Interviewer: A lysine on one of the target's helices sits in the middle of this site, with a nanobody loop gathered around it. The target is a type II toxin-antitoxin system VapC family toxin from Bacteroidota.

Its sequence is: MNGIDLQAFCDTNIAIYLLSGDEHLAELLQGMDTKLSFITELELLSKPNITPGETVKTKAFINQCTVVDISPAIKKKVIEIRLKMKIKLPDAIIAASAITLGLPIITADKQFEKIPGLSAIIVNR

The starting nanobody is: EVQLQASGGGFVQPGGSLRLSCAASGATSGIIAMGWFRQAPGKEREFVSAINSKNGKIHYYADSVKGRFTISRDNSKNTVYLQMNSLRAEDTATYYCAWALWRNLWSDFDYWGQGTQVTVSS

Structure prediction before any mutation:
């Protein structure tokens, strides 16, 4: 069990549930190397009426994750996904990032199961 | 469970320096960040600086204090320091140390000290 870090992306909603105190998700993700898209980072830090305390704690959480920025490879994958299926741009960026890095995504949104080349771990909320 | 005592405030001229200390007692498990806030009379409390609990090399600073203030800690004493250099009149405030638990991160910091007064005037 120890000595192997599982790596996975979390979509923005999963990250929101963690920040709001979801203990089951915290236990599930304990010990994982969590990846976040830069889109998720932006959405978490731009929460309406976010306080200075929430901002620092959110940054501390993000600093424990690996934030994946946009890249030429990810842009190409976003275009490929959106030419083949109807998906919102932020979700396509997150999916493309996971595909490009060869990692699964943890999500409550079943649309991710339909994206070719993406391994999705669906969690109930 | 954590009790925080801030100290080191005082009167100083513009351009001067002060070092604030925040000593913690009690149980300290589950802390993600430790830091400083300040509040001037008639103004809202504002963030000053924080240090990441797991990686003490990660520091956070408000833009208004970057380059002038340095946060640090002494893990053997459960103490966090704020070195304040090049002080200005607008730095005059009550400074509060605060510690945050890992859980429920979209809430305020969890433990707060009494505060220590910093007054910068000529």
């Amino acid at each position: 069990m120890n000595g192997i870090d599982l790596q996975a992306f979390c979509d923005t909603n999963i990250a929101i549930y963690l920040l709001s105190g979801d203990e089951h998700l915290a236990e599930l993700l304990q010990g994982m190397d969590t990846k976040l898209s830069f889109i998720t980072e932006l959405e978490l830090l731009s929460k309406p009426n976010i306080t200075p305390g929430e901002t620092v704690k959110t940054k501390a959480f993000i600093n424990q994750c690996t934030v994946v920025d946009i890249s030429p490879a990810i842009k190409k994958k976003v275009i490929e996904i959106r030419l083949k299926m109807k998906i919102k741009l932020p979700d396509a960026i997150i999916a493309a990032s996971a595909i490009t890095l060869g990692l699964p995504i943890i999500t409550a949104d079943k649309q991710f199961e339909k994206i070719p080349g993406l391994s999705a771990i669906i969690v109930n909320r | 469970e954590v009790q925080l005592q801030a100290s080191g405030g005082g009167f100083v001229q513009p351009g001067g320096s002060l070092r604030l200390s925040c000593a913690a007692s009690g149980a300290t498990s589950g802390i993600i960040a430790m830091g400083w806030f300040r509040q001037a009379p008639g103004k809202e409390r504002e963030f000053v600086s924080a240090i990441n609990s797991k990686n003490g090399k990660i520091h956070y600073y408000a833009d208004s204090v970057k380059g002038r203030f340095t946060i640090s800690r002494d893990n053997s004493k459960n103490t966090v320091y704020l070195q304040m250099n090049s002080l200005r009149a607008e730095d005059t405030a009550t400074y509060y140390c605060a510690w945050a638990l890992w859980r429920n991160l979209w809430s305020d910091f969890d433990y707060w000290g009494q505060g220590t007064q910093v007054t910068v005037s000529s």

Designer: That is the target's K57, with each chain numbered sequentially. All structures and effects here come from comparing computer predictions, not from measurements. The binder's CDR3 hydrogen-bonds to K57, adds a salt bridge from D110, and reaches the target's L19. Framework residues F47 and Y60 lie against the target's V56.

Interviewer: Each trial changes the binder and is compared with the reference, the best design so far. Rate K54→N/L105→Q/W106→D as positive, negative or null for predicted affinity.

Designer: Negative, most likely, and the model cannot place the binder reliably. In CDR3, L105 lay against the target's L19, K57 and F61, and W106 against I16, L19 and L44. Polar replacements probably suit that greasy surface poorly. K54, in CDR2, only grazed the target's Q64.

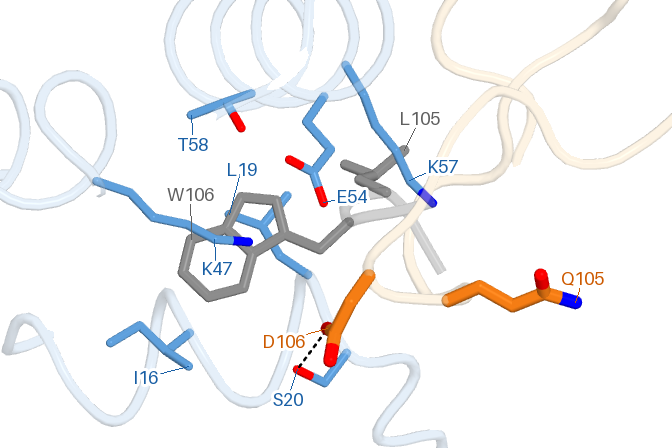
W106→D and L105→Q near the target's I16, L19 and K57, with old side chains gray, new ones orange and target residues blue. The close-ups each come from a single predicted structure, whose polar contacts are dashed; some don't hold up in repeat predictions, and the text doesn't count them.

Interviewer: Is it correct that N52→D/W106→Y is predicted to outperform the reference?

Designer: Correct, and both changes carry forward. In CDR2, N52 hardly reached the target, whereas D52 hydrogen-bonds to its N63. Y106 gives up the tryptophan's contact with the target's I16 and bond to T58, but stays against L19 and K47 and bonds to the L44 backbone. Either change could be responsible.

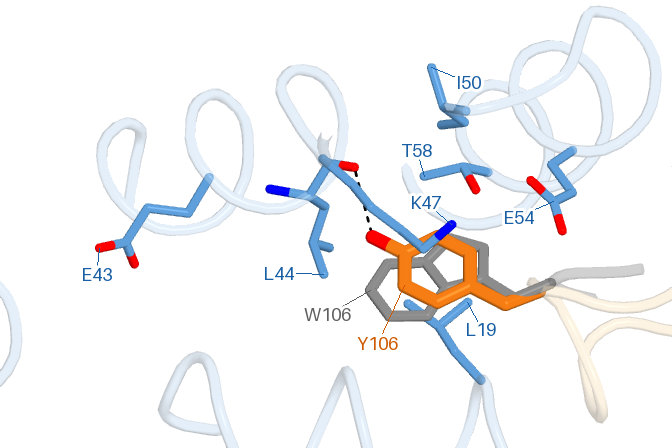
W106→Y near the target's L19, L44 and K47.

Interviewer: Does K57→R/R103→L/Y106→W favour binding or disfavour it?

Designer: Neither, the model suggests, so the reference stays. The binder's own position 57, in CDR2, makes no lasting contact either way. CDR3 position 103 trades a salt bridge with the target's E23 for contact with L19 and a backbone bond to K57. W106 regains the target's I16 but leaves L19. The gains and losses may cancel.

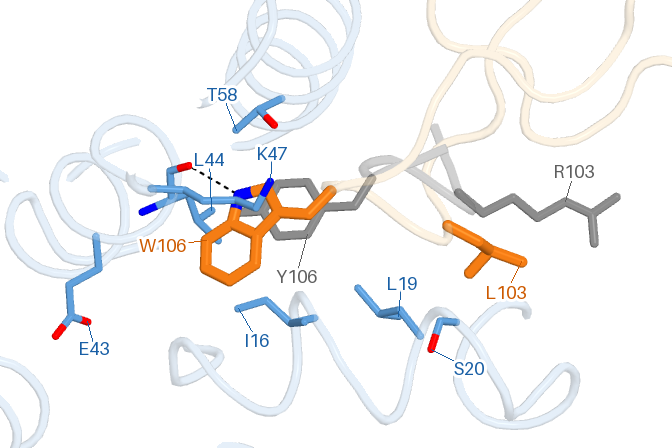
Y106→W and R103→L near the target's I16, L19 and L44.

Interviewer: How would you rate K54→S/W102→Y/N104→D for predicted affinity?

Designer: Strongly negative, most likely. In this reference, K54 bonds to the target's N63 backbone, which serine does not reach. In CDR3, W102 covered the target's A26, L29 and F61, while tyrosine only brushes Q64. D104 loses a backbone bond with the target's L18. With several losses together, none can be singled out.

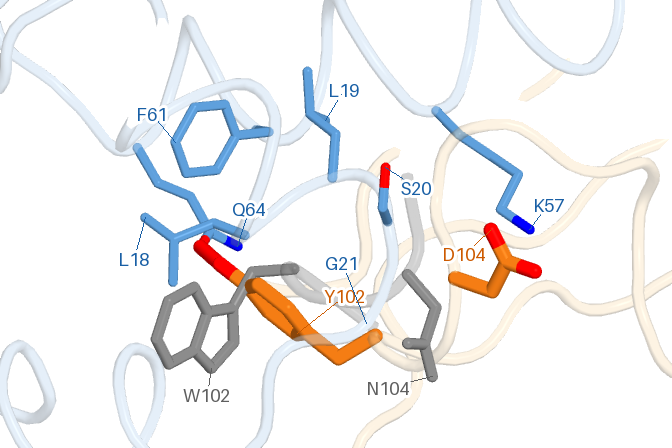
N104→D and W102→Y near the target's L18, F61 and Q64.

Interviewer: Would it be correct to expect W102→Y/L105→Y to beat the reference?

Designer: Incorrect; it underperforms in the prediction. Y102 makes only glancing contact with the target's L18 and A26. Y105 touches the target's L19 and T58 but loses the leucine's backbone bond with L19, and neighbouring Y106 loses its bond to L44. The loop seems less well seated.

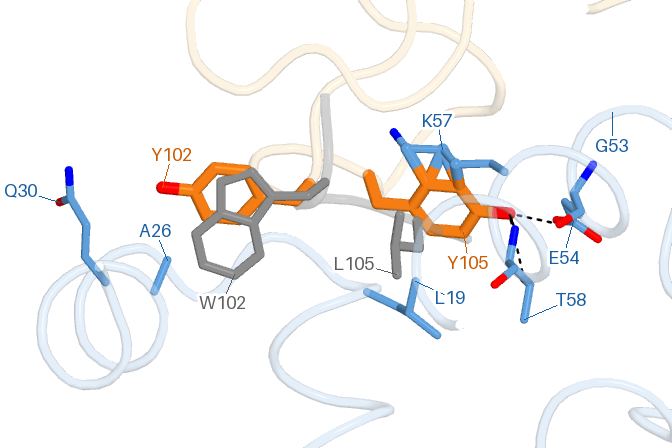
L105→Y and W102→Y near the target's L19, A26 and T58.

Interviewer: Does W102→Y/R103→K/L105→Y favour or disfavour predicted binding?

Designer: It favours it greatly and becomes the reference. Y105 now nestles among the target's I16, L19, L44 and K47, bonding to the L44 backbone much as Y106 once did. Y102 rests on the target's F61 and bonds to Q64. K103 exchanges the salt bridge to the target's E23 for a backbone bond with L19.

Only R103→K separates this from the previous trial, so it makes the difference when both tyrosines are present. I infer that it lets the loop settle differently.

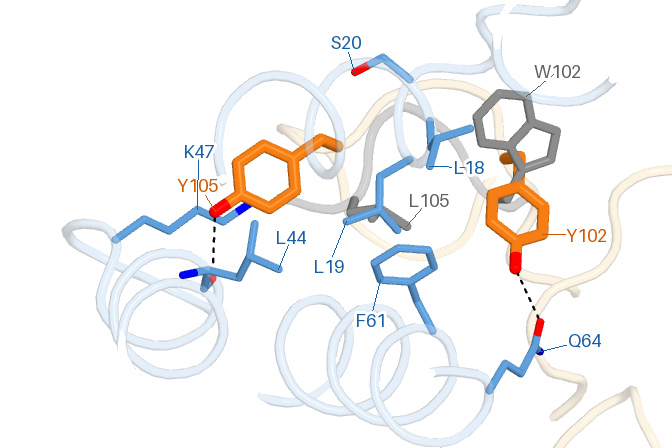
L105→Y and W102→Y near the target's L19, L44 and F61, with the old binder laid onto the new pose.

Interviewer: Rate L101→G/N104→D for predicted affinity: positive, negative or null?

Designer: Positive, most likely, and both join the reference. In CDR3, L101 scarcely met the target, so little contact is sacrificed. D104 keeps its backbone bond to the target's K57 and adds one with L19, which Y102 now touches too. Glycine may help the loop bend, though neither change is isolated. N104→D was part of a losing combination earlier, so its surroundings may matter.

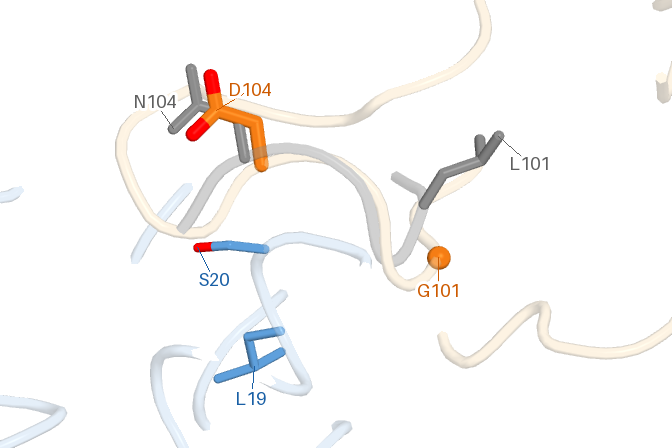
N104→D and L101→G near the target's L19 and S20.

Interviewer: Is it correct that K54→S/G56→D outperforms the reference in the model?

Designer: Incorrect; predicted performance is on par, and neither is kept. S54 gives up the lysine's bond to the target's N63 backbone and barely reaches Q64. Position 56, also in CDR2, has no stable contact before or after. That edge of the interface seems tolerant.

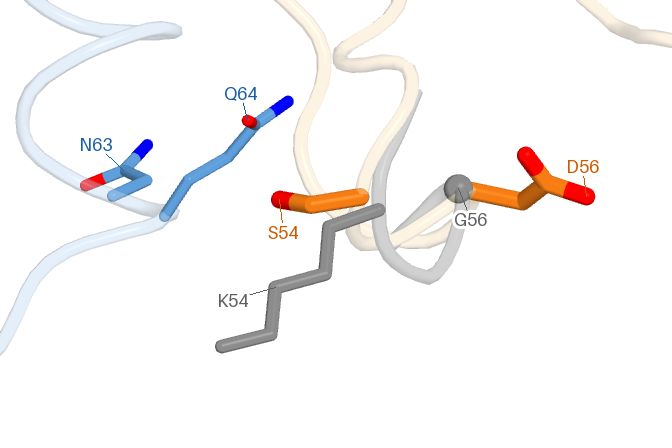
K54→S and G56→D near the target's N63 and Q64.

Interviewer: Which way does A100→V/Y106→E move predicted binding?

Designer: It disfavours it heavily, leaving no trustworthy pose. CDR3's A100 sat against the target's K57, where a branched side chain may not fit. Y106 touched the target's I16, an unpromising neighbour for a charged glutamate. Either could be the cause.

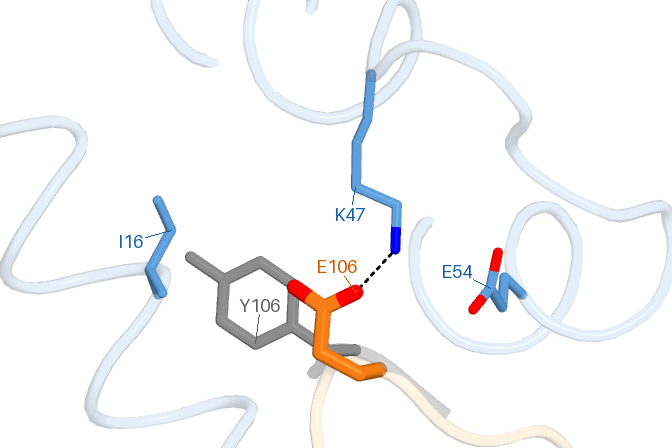
Y106→E near the target's I16, K47 and E54.

Interviewer: What rating does Y102→W/S107→Q get for predicted affinity?

Designer: Very negative, most likely. W102 keeps the target's L18 and F61, loses L19 and gains a backbone bond with G21. Q107, in CDR3, retains the serine's backbone bond to the target's K57. These modest shifts don't explain so large a drop.

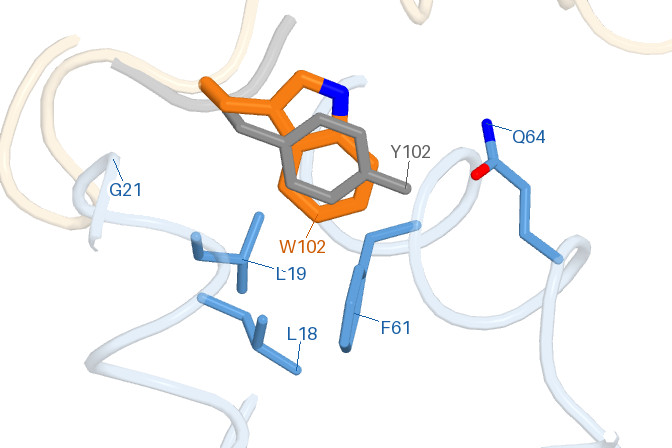
Y102→W near the target's L18, L19, G21 and F61.

Interviewer: Is D52→P/D110→N expected to outperform the reference?

Designer: No; it underperforms badly in the prediction. Proline touches the target's A60 but cannot make the aspartate's hydrogen bond to N63. Neutral N110 loses the salt bridge to the target's K57, and the binder's D104 and D108 lose backbone bonds too. The charge pair may help hold the loop, though the proline could share the blame.

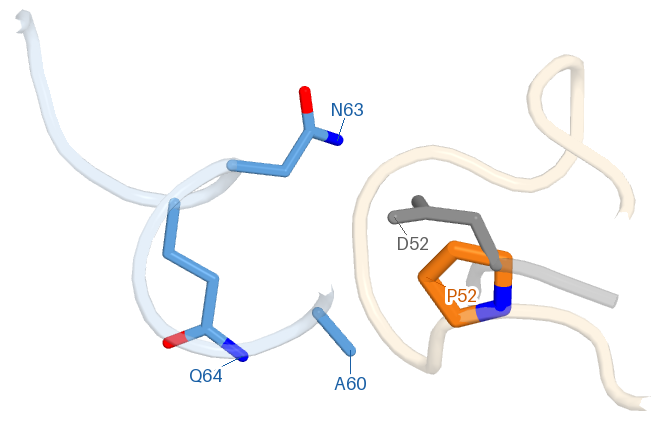
D52→P near the target's A60, N63 and Q64.

Interviewer: Does I32→V/A33→F favour binding or disfavour it?

Designer: It sharply disfavours predicted binding, and no dependable complex emerges. In CDR1, I32 fitted against the target's A60, F61 and Q64, while A33 just skimmed A60. Valine may leave a gap, or phenylalanine may crowd the helix.

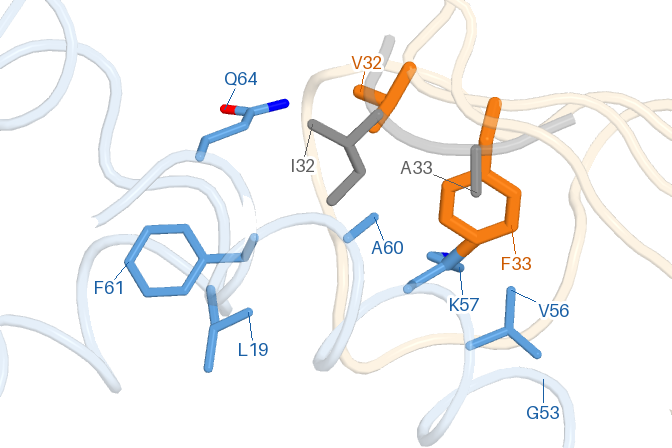
I32→V and A33→F near the target's A60, F61 and Q64.

Interviewer: Give me a predicted rating for I32→F/K54→Q/F109→T.

Designer: Strongly negative, most likely, with the binder's placement uncertain. CDR3's F109 covered the target's G53, V56 and K57, a stretch of helix that threonine is probably too small to cover. Phenylalanine may also overfill the space I32 occupied. Since position 54 accepted serine, I suspect that change least.

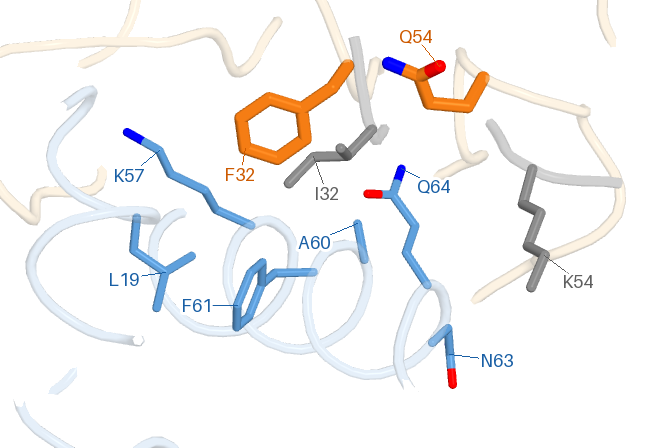
I32→F and K54→Q near the target's A60, F61, N63 and Q64.

Interviewer: Is it correct to expect Y102→Q/D108→R to outperform the reference?

Designer: Incorrect; it is predicted to fall far behind, without a credible pose. Glutamine removes the ring that lay against the target's L18, L19 and F61. CDR3's D108 bonded to the target's T51 and, through its backbone, to K57. Arginine would bring a positive charge near that lysine, which may repel it.

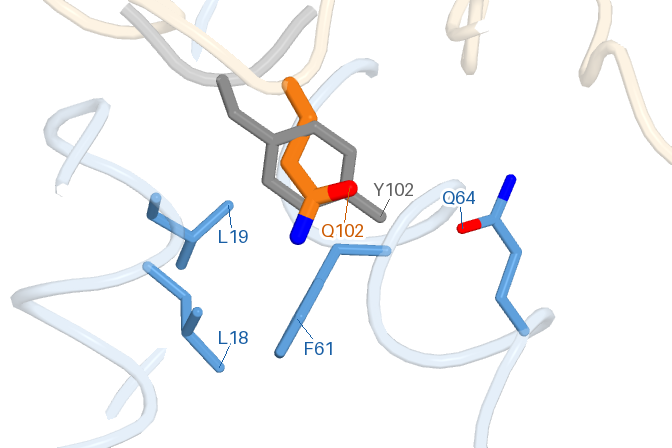
Y102→Q near the target's L18, L19 and F61.

Interviewer: Is predicted binding favoured or disfavoured by Y102→D/Y105→P?

Designer: Severely disfavoured, and the model settles on no convincing arrangement. Aspartate puts a charge where Y102 met hydrophobic side chains. Proline removes the ring that lay among the target's I16, L19 and L44, and lacks a backbone NH, so it could also upset the hydrogen bonds around position 105.

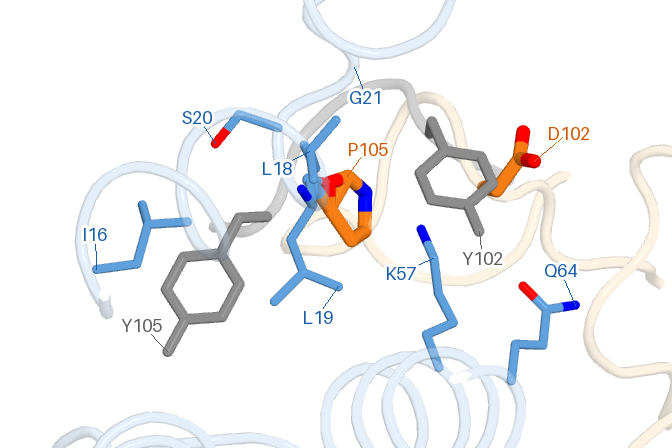
Y105→P and Y102→D near the target's I16, L18, L19 and S20.

Interviewer: Rate Y102→F/Y106→F/F109→Y for predicted affinity.

Designer: Most likely negative, by a wide margin. F102 keeps the target's F61 and bonds to G21, but leaves L18 and L19. F106 shifts from the target's I16 to K47, and Y109 keeps G53 while losing V56 and K57. The binder's K103 and D104 also lose their backbone bonds with the target's L19. Merely adding and removing hydroxyls seems to unsettle the loop.

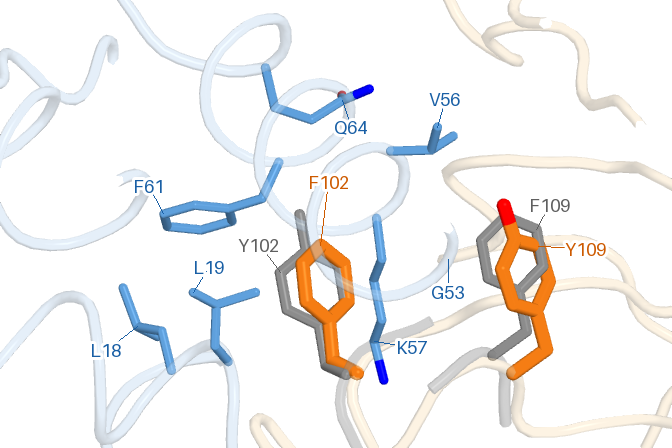
Y102→F and F109→Y near the target's L19, V56, K57 and F61.

Interviewer: Is it correct that Y102→L/D104→S comes out ahead in the model?

Designer: Incorrect; predicted performance is level, so the reference stands. L102 loses the target's L18 and F61, but keeps L19 and adds a backbone bond with G21. S104 still bonds to the target's K57, though no longer to L19. So a ring at 102 is not essential, at least alongside this serine.

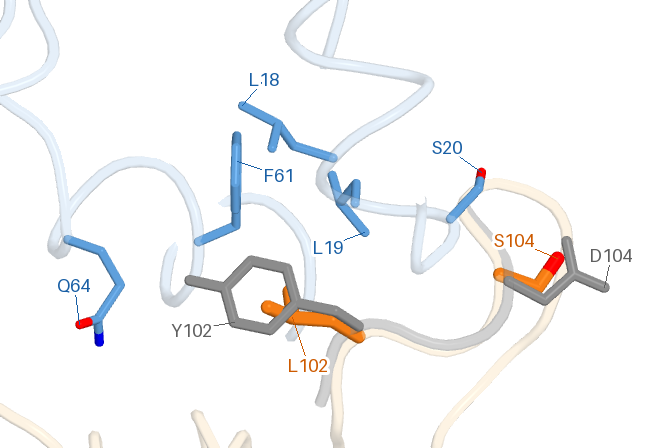
Y102→L and D104→S near the target's L18, L19 and F61.

Interviewer: Does Y102→Q/D110→W favour or disfavour binding?

Designer: The prediction is that it disfavours it greatly, with no reliable docking. Glutamine puts a polar group by the target's L18, L19 and F61, and tryptophan cannot replace the salt bridge to K57. Both positions have featured in other poor combinations, so I can't divide the blame.

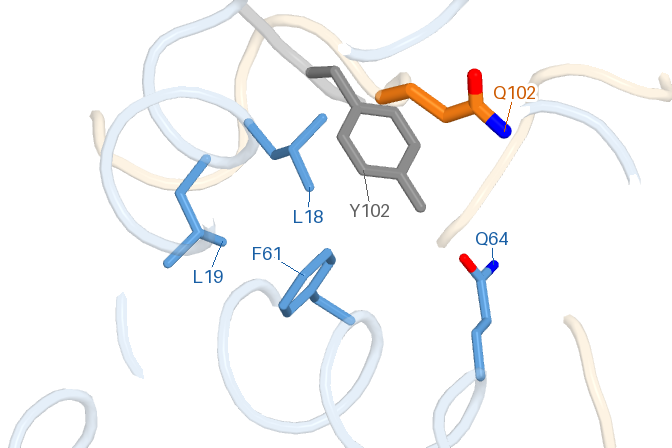
Y102→Q near the target's L18, L19, F61 and Q64.

Interviewer: Which design is best overall?

Designer: The one carrying N52→D/L101→G/W102→Y/R103→K/N104→D/L105→Y/W106→Y. It is predicted to bind far better than the start, with a confidently modelled interface.

Its sequence is: EVQLQASGGGFVQPGGSLRLSCAASGATSGIIAMGWFRQAPGKEREFVSAIDSKNGKIHYYADSVKGRFTISRDNSKNTVYLQMNSLRAEDTATYYCAWAGYKDYYSDFDYWGQGTQVTVSS

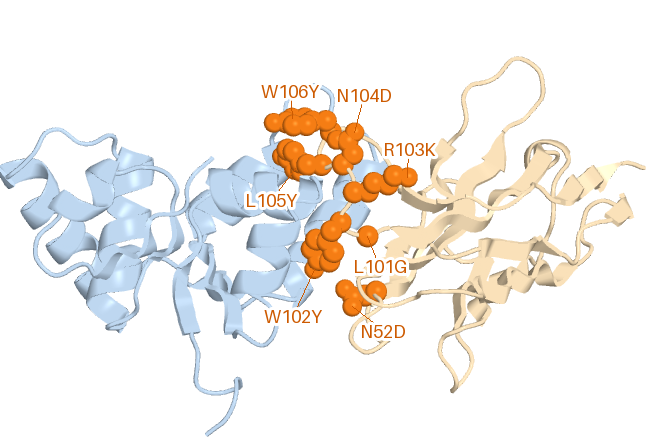
The whole final complex, with the target pale blue, the binder pale orange and side chains that differ from the start as orange spheres.

Interviewer: What does this target want from a binder?

Designer: The predictions favour a CDR3 that hydrogen-bonds through its backbone to the target's L19 and K57, with an acidic D110 paired to that lysine. They favour Y105 among the target's I16, L19 and L44, supported by K103, with aromatic Y106 alongside. Position 102 suits tyrosine, or leucine together with S104, but hydrophobicity alone is not enough, since tryptophan and phenylalanine appeared in much poorer variants of this design.

Along the target's helix, the favoured design keeps a small A100, F109 over G53 and V56, I32 against A60 and F61, and D52 and Y60 bonding to N63. Binder positions 54 and 56 look more forgiving.

The predictions argue against glutamine or aspartate at 102, acids at 106, proline at 52 or 105, arginine at 108, losing the charge at 110, and resizing 32, 33, 100 or 109. All of those changes came in combinations, so each warning is an inference.